The target is an aspartyl/asparaginyl/proline hydroxylase domain-containing protein from Pseudoalteromonas.

Target sequence: MDFPKFKEIFDNWRLISQELANLDAPVMEVNRVGKSHVEVYQDILSQVMSGKEYGWVKGWDDEKENNNWLQLALVIHDQKMEFLNGKLDKTMEMLGRLKGIKVCALVKMKSRTILHMHQHPEIDSENLLQLHLTLDAPETQNYNYLNVNGEFRQHKVGEPIIFNGANDHFALNESLGNRTILYMEFAKED

Starting binder sequence: MKIKNNEKISEEELEKLIKIVEKEYGKDSKEAKEAVKVMKDRFKKGNYPALYLFFQLLIFDKII

Co-folded model of the target and the binder:
Amino acid sequence: MDFPKFKEIFDNWRLISQELANLDAPVMEVNRVGKSHVEVYQDILSQVMSGKEYGWVKGWDDEKENNNWLQLALVIHDQKMEFLNGKLDKTMEMLGRLKGIKVCALVKMKSRTILHMHQHPEIDSENLLQLHLTLDAPETQNYNYLNVNGEFRQHKVGEPIIFNGANDHFALNESLGNRTILYMEFAKED
Amino acid sequence: MKIKNNEKISEEELEKLIKIVEKEYGKDSKEAKEAVKVMKDRFKKGNYPALYLFFQLLIFDKII
């Protein structure tokens, strides 16, 4: 299946990677112990409204705290995040020309991390697909993989992976360095 | 911190955002009810940038 709407993003991944490399965003301070997801996001909201810079948010782990997974939302339901303070201007301009974005984010997986097997049934019910565009990974000994229904595909800088995450999937980084992707959930059709 | 946009949200837009949250979390769930309460409070106070940020964080709350 071809996705010509991503031509600009795929042709210009180096520009996106350059803005990522220059990104100086904090990791948000969160305390998830004994808190609902709503309470955590209200805490983050309160920090930003009091003047703290919006930045990377640590991922959730269903069974325990996962400090090896960071996410920075860029576009949600075709609405750009407002609190990026000009840090990713060219990336956000390109993303703004797209339609049908449910979620678009930068996702950083630290070295020696696994995101265990799971599914997103809403991908099928909402007629979506997922994109991983690798922006940064170790130049040598890059051991970053996505597995979908038992099939491994390597995260390689500049090479997109499009998949249906309603299927069983997991990801891992067995490298000594971090890996960052542009992640998207998008409508199959306009 | 600089807030980029202070555009007013209509009641119609608020209802659209609420429906999205309810779909994502389940309409009768504790999480959806809690989230909707926060969103309505921000709307009533006219704090639209805060409402949008909260909504966006909620929708992105997932394991990738």

All structures and binding effects below are predictions from a model, and none is an experimental finding.

We begin with Y52L, in the binder's third helix, where the tyrosine has no steady contact with the target. Relative to the starting design, the mutation is predicted to strengthen the association. The leucine packs against target Q79, and the backbone of binder I3 gains a hydrogen bond to that same glutamine. A compact aliphatic side chain probably fits beside this target loop better than a ring does. This mutant becomes the incumbent, the best design so far, on which further mutations are made.

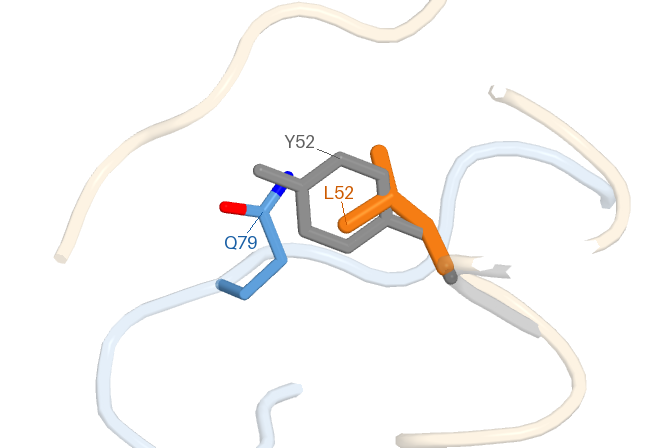
Y52L beside target Q79, with the old side chain in gray, the new one in orange and target residues in blue. In every panel, a dashed line is a polar contact in that particular model; the description keeps to bonds found in a majority of the models.

Next, E34F and L57V come together. E34, in the binder's second helix, hydrogen-bonds to target S36 and rests on target V38, close to the like charge of E39. L57, in the third helix, packs on target Y41 and I44. Adding the pair should make binding much weaker. F34 lies against target V38 and E39 without the hydrogen bond, while V57 keeps Y41 but trades I44 for target Y54. Either the lost polar contact or the poorer fit at 57 could be responsible.

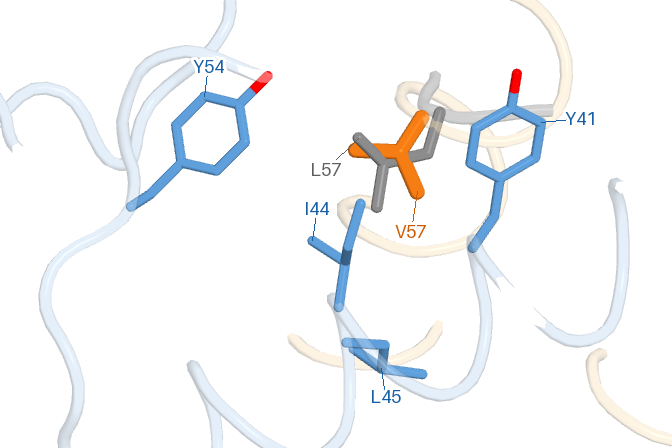
L57V with target Y41, I44, L45 and Y54.

Now take E31W with D61F. Binder E31 only grazes target V38, whereas D61, at the end of the third helix, hydrogen-bonds to target H37, Y41 and W60. The predicted takeaway is that binding deteriorates sharply. W31 packs on target H37 and V38, and F61 on target Y41 and V57, but the aspartate's hydrogen bonds are gone. Phenylalanine cannot replace a carboxylate in such a network, which is a likely explanation, although the two mutations are not separated.

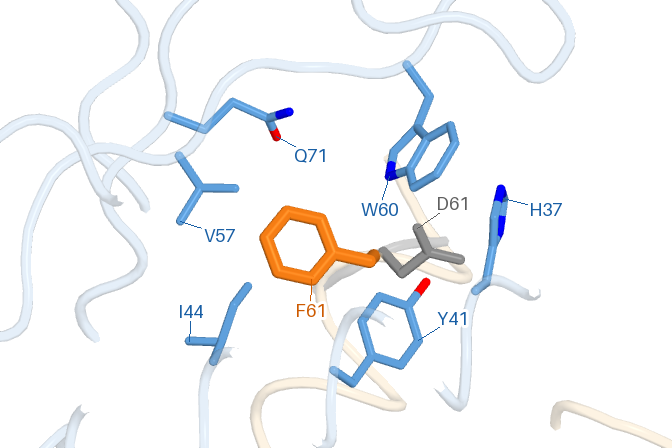
D61F with target residues including H37, Y41, V57 and W60.

The following mutant combines I3K and L52E. Both binder positions meet target Q79: I3, in the N-terminal loop, through a backbone hydrogen bond, and L52 through packing. The computed result is weaker binding. Neither new residue holds a steady contact, and binder N5 also leaves target E82. Charged side chains may favor water over this edge of the interface, though we cannot say which mutation matters more.

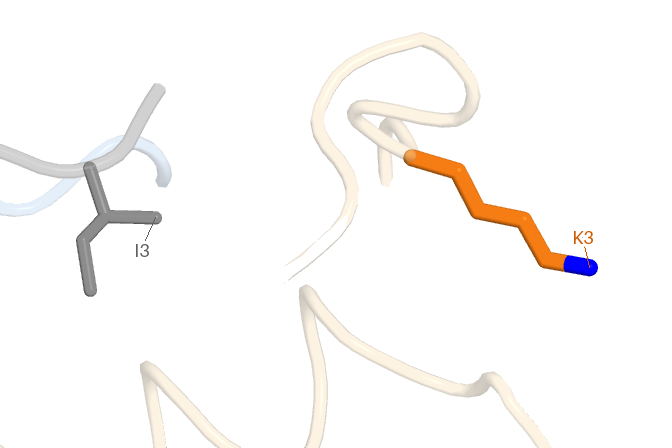
I3K, with the old binder laid onto the new pose and no target residue near enough to be drawn.

Consider L53W alone. This leucine in the binder's third helix sits among target L45, V48, M81 and F83. Relative to the incumbent, the association is predicted to weaken greatly. The tryptophan keeps those neighbors and also reaches target I44, Y54 and E82, so the contacts alone do not explain the loss. Perhaps the indole is too bulky to settle comfortably here. Touching more of the target need not mean fitting it better.

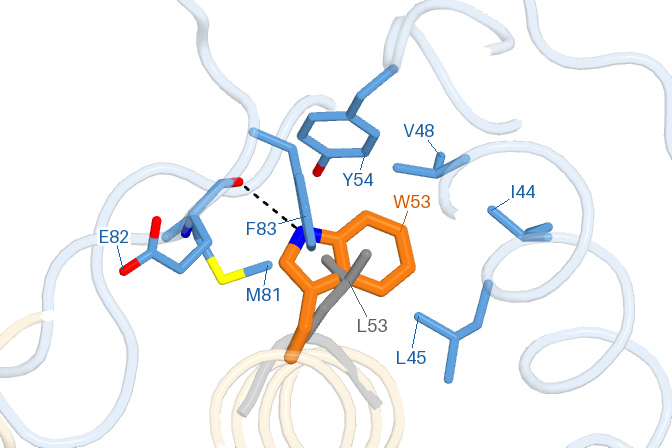
L53W among target I44, L45, V48, Y54, M81, E82 and F83.

One helical turn along is Q56M. The binder's glutamine packs on target I76 and M81 and hydrogen-bonds to the backbone of Q79 and K80. Adding this mutation should make binding tighter. Methionine gives up the hydrogen bonds but packs along target V75, I76, Q79, K80 and M81. A flexible nonpolar chain seems to suit this largely hydrophobic patch, and it is cheaper to strip of water than an amide. Q56M joins Y52L in the incumbent.

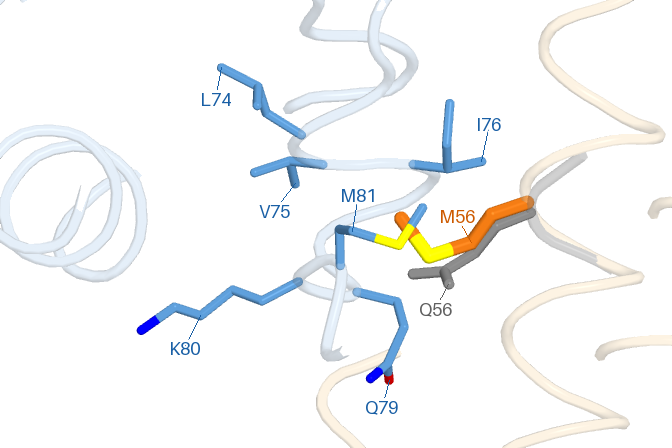
Q56M with target L74, V75, I76, Q79, K80 and M81.

Next door, F55W changes a binder phenylalanine that lies against target I76 and H77. Here the prediction is that binding deteriorates. The tryptophan keeps I76 but exchanges H77 for Q79, and binder L53 loses touch with target Y54. The larger ring may nudge the helix away from its preferred seat.

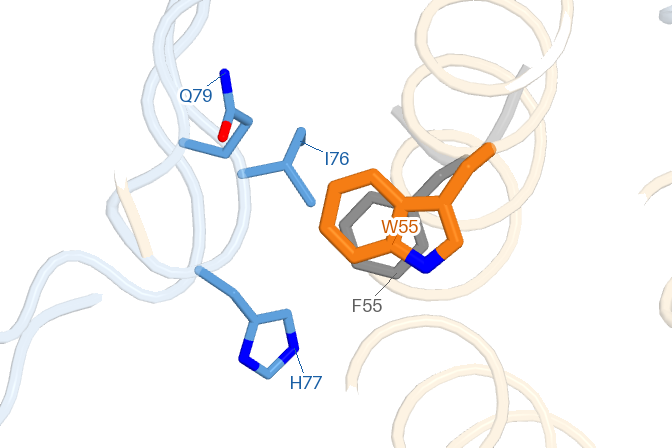
F55W with target I76, H77 and Q79.

We return to binder position 57 with L57F, replacing the leucine that packs on target Y41 and I44. Computed for this mutant is far weaker binding. Phenylalanine retains both partners and adds target Y54, while elsewhere the salt bridge from binder K23 to target E126 disappears. The local contacts give no clear cause. Since valine and phenylalanine are both hydrophobic and both appear in poor mutants, the site plausibly selects for leucine's shape.

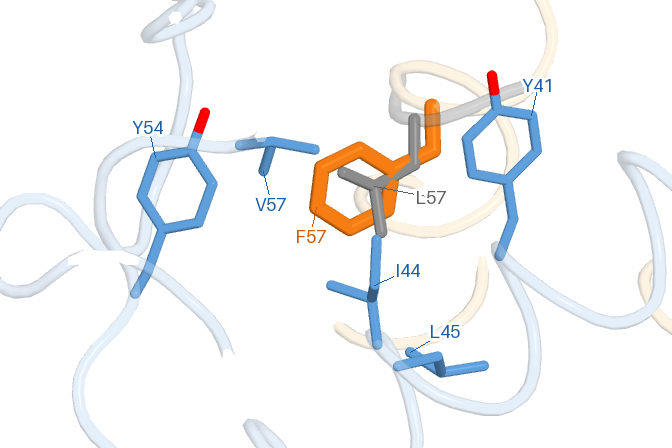
L57F with target Y41, I44, L45, Y54 and V57.

In F54Q, the residue replaced is a binder phenylalanine spread over Y41, Q42 and L45 of a target helix. Compared with the incumbent, the modelled association is much weaker. The glutamine touches Y41 and hydrogen-bonds to it, but no longer reaches Q42 or L45. The new polar contact apparently cannot repay the loss of a broad nonpolar face.

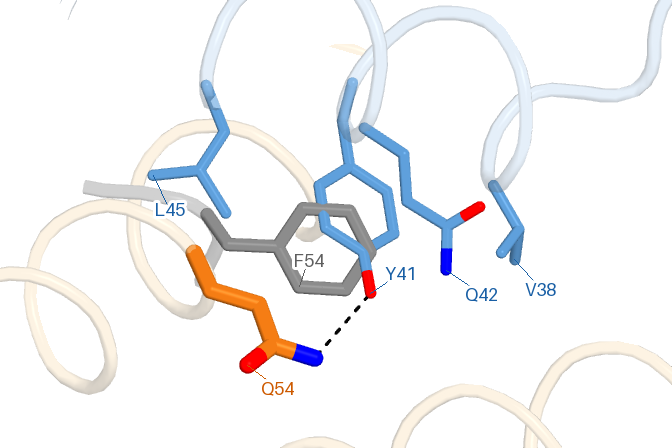
F54Q with target V38, Y41, Q42 and L45.

E24Q takes us to the binder's first helix, where the glutamate forms a salt bridge with target K102 but also lies near the like charge of target E126. Making this mutation should leave binding about the same. The glutamine only brushes K102, and the neighboring salt bridge from binder K23 to E126 is lost as well. Removing the charge removes both attraction and repulsion, which may roughly cancel. The incumbent stays.

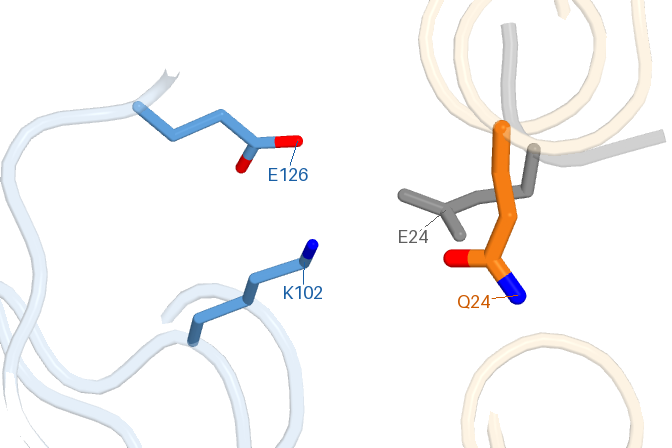
E24Q with target K102 and E126.

Now pair N5L with F60Q. N5, in the binder's N-terminal loop, packs on target E82. F60, in the third helix, packs on target Q71, A73, I76, V103 and A105, and its backbone hydrogen-bonds to Q71. The takeaway from the prediction is that binding improves. L5 touches target F83 as well as E82. Q60 gives up much of the ring's packing, but keeps A73 and the backbone bond, meets target V57 and adds a side-chain hydrogen bond to Q71. Better nonpolar cover of F83 and a well-placed amide could each help, and neither is tested alone. Both mutations are carried forward.

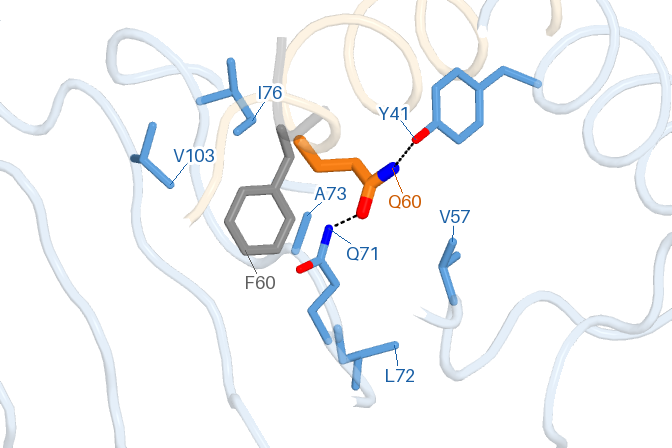
F60Q with target residues including V57, Q71, A73, I76 and V103.

L57Q is made on this new incumbent, whose L57 packs on target Y41, I44 and L45. The computed outcome is much weaker binding. The glutamine keeps Y41 and hydrogen-bonds to target Y54, but loses I44 and L45. The whole binder shifts, and its N-terminal loop gives up hydrogen bonds to target H77 and Q79. Leucine's fit against the target helix therefore seems to help hold the binder in position.

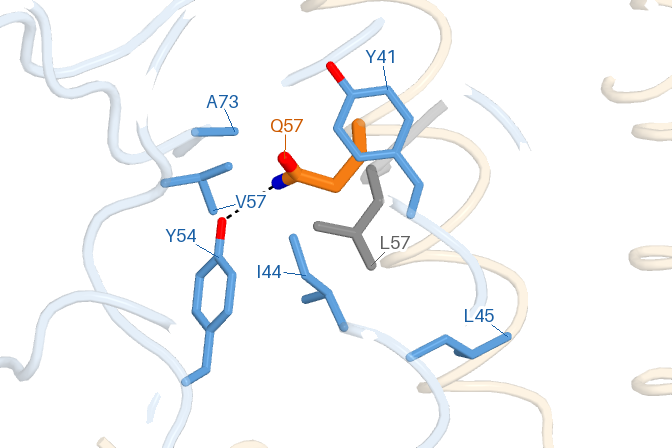
L57Q with target residues including Y41, I44, L45 and Y54.

Another mutant joins E34Y to L53W. Binder E34 hydrogen-bonds to target S36 and touches V38, and binder L53 is surrounded by target L45, V48, Y54, M81 and F83. Against the incumbent, the association is predicted to be far weaker. Y34 packs on target V38 and E39 without bonding to S36, W53 loses V48, and binder A50 comes away from target L45 and M49. L53W is already very costly alone, so the tryptophan may be explanation enough, and we learn little about Y34.

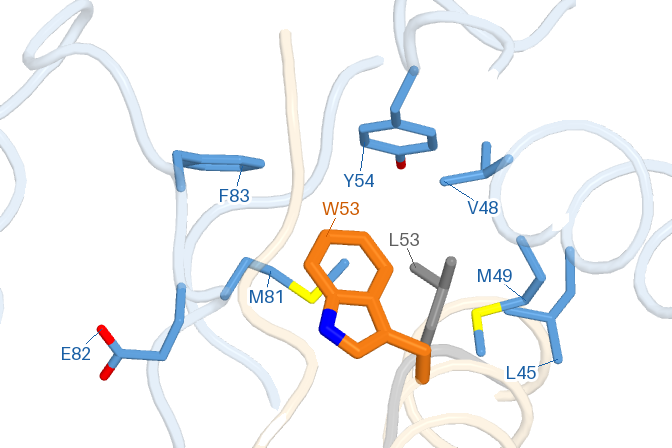
L53W with target residues including L45, V48, Y54, M81 and F83.

Take L5I together with L57K. Binder L5 rests on target E82 and F83, and L57 on target Y41, I44 and L45. Adding these mutations should weaken binding greatly. Isoleucine preserves the contacts at position 5, while lysine keeps Y41 and I44 but loses L45. Placing a charge against a hydrophobic surface is the likelier problem, consistent with the other replacements of L57, although L5I may contribute.

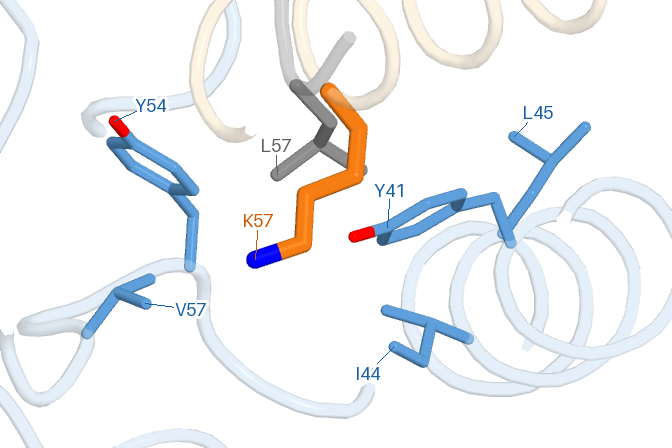
L57K with target Y41, I44, L45, Y54 and V57.

Now combine E34D with L57Q, again changing the binder glutamate that bonds to target S36 and the leucine that covers Y41, I44 and L45. The predicted lesson is that binding deteriorates. The shorter D34 touches target V38 but no longer bonds to S36. Q57 packs on target Y41 and Y54, missing I44 and L45, and binder Q60 loses its side-chain bond to Q71. The lost leucine packing again probably matters. The setback is smaller than for L57Q alone, for reasons the contacts leave unclear.

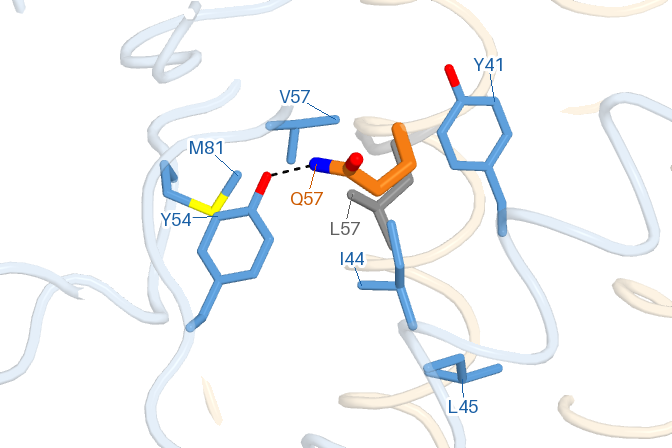
L57Q with target residues including Y41, I44, L45 and Y54.

The best design overall carries N5L, Y52L, Q56M and F60Q. It is predicted to bind far better than the starting design, with a confidently modelled interface.

Final binder sequence: MKIKLNEKISEEELEKLIKIVEKEYGKDSKEAKEAVKVMKDRFKKGNYPALLLFFMLLIQDKII

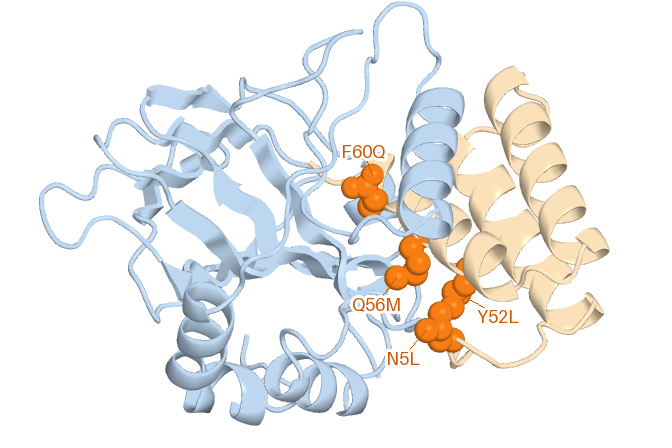
The whole final complex, with the target in pale blue, the binder in pale orange and the side chains that differ from the start as orange spheres.

What, then, does this target want? The predictions favor a binder whose third helix presents well-fitted nonpolar side chains: leucine at 53 among target L45, V48, M81 and F83, phenylalanine at 54 across Y41, Q42 and L45, and leucine at 57 against Y41, I44 and L45. Along the target's loop region around I76 to M81, they favor leucine at 52, phenylalanine at 55 and methionine at 56.

On evidence from paired mutations only, the predictions also favor leucine at binder position 5 by target F83, glutamine at 60 bonding to Q71, and aspartate at 61 bonding to H37, Y41 and W60. No mutant that replaces binder E34 improves, but that position is never changed alone, and position 24 tolerates losing its charge. The things to avoid are tryptophan at 53 or 55, glutamine at 54, charges introduced together at 3 and 52, and any of the tested departures from leucine at 57, whether smaller, larger, polar or charged.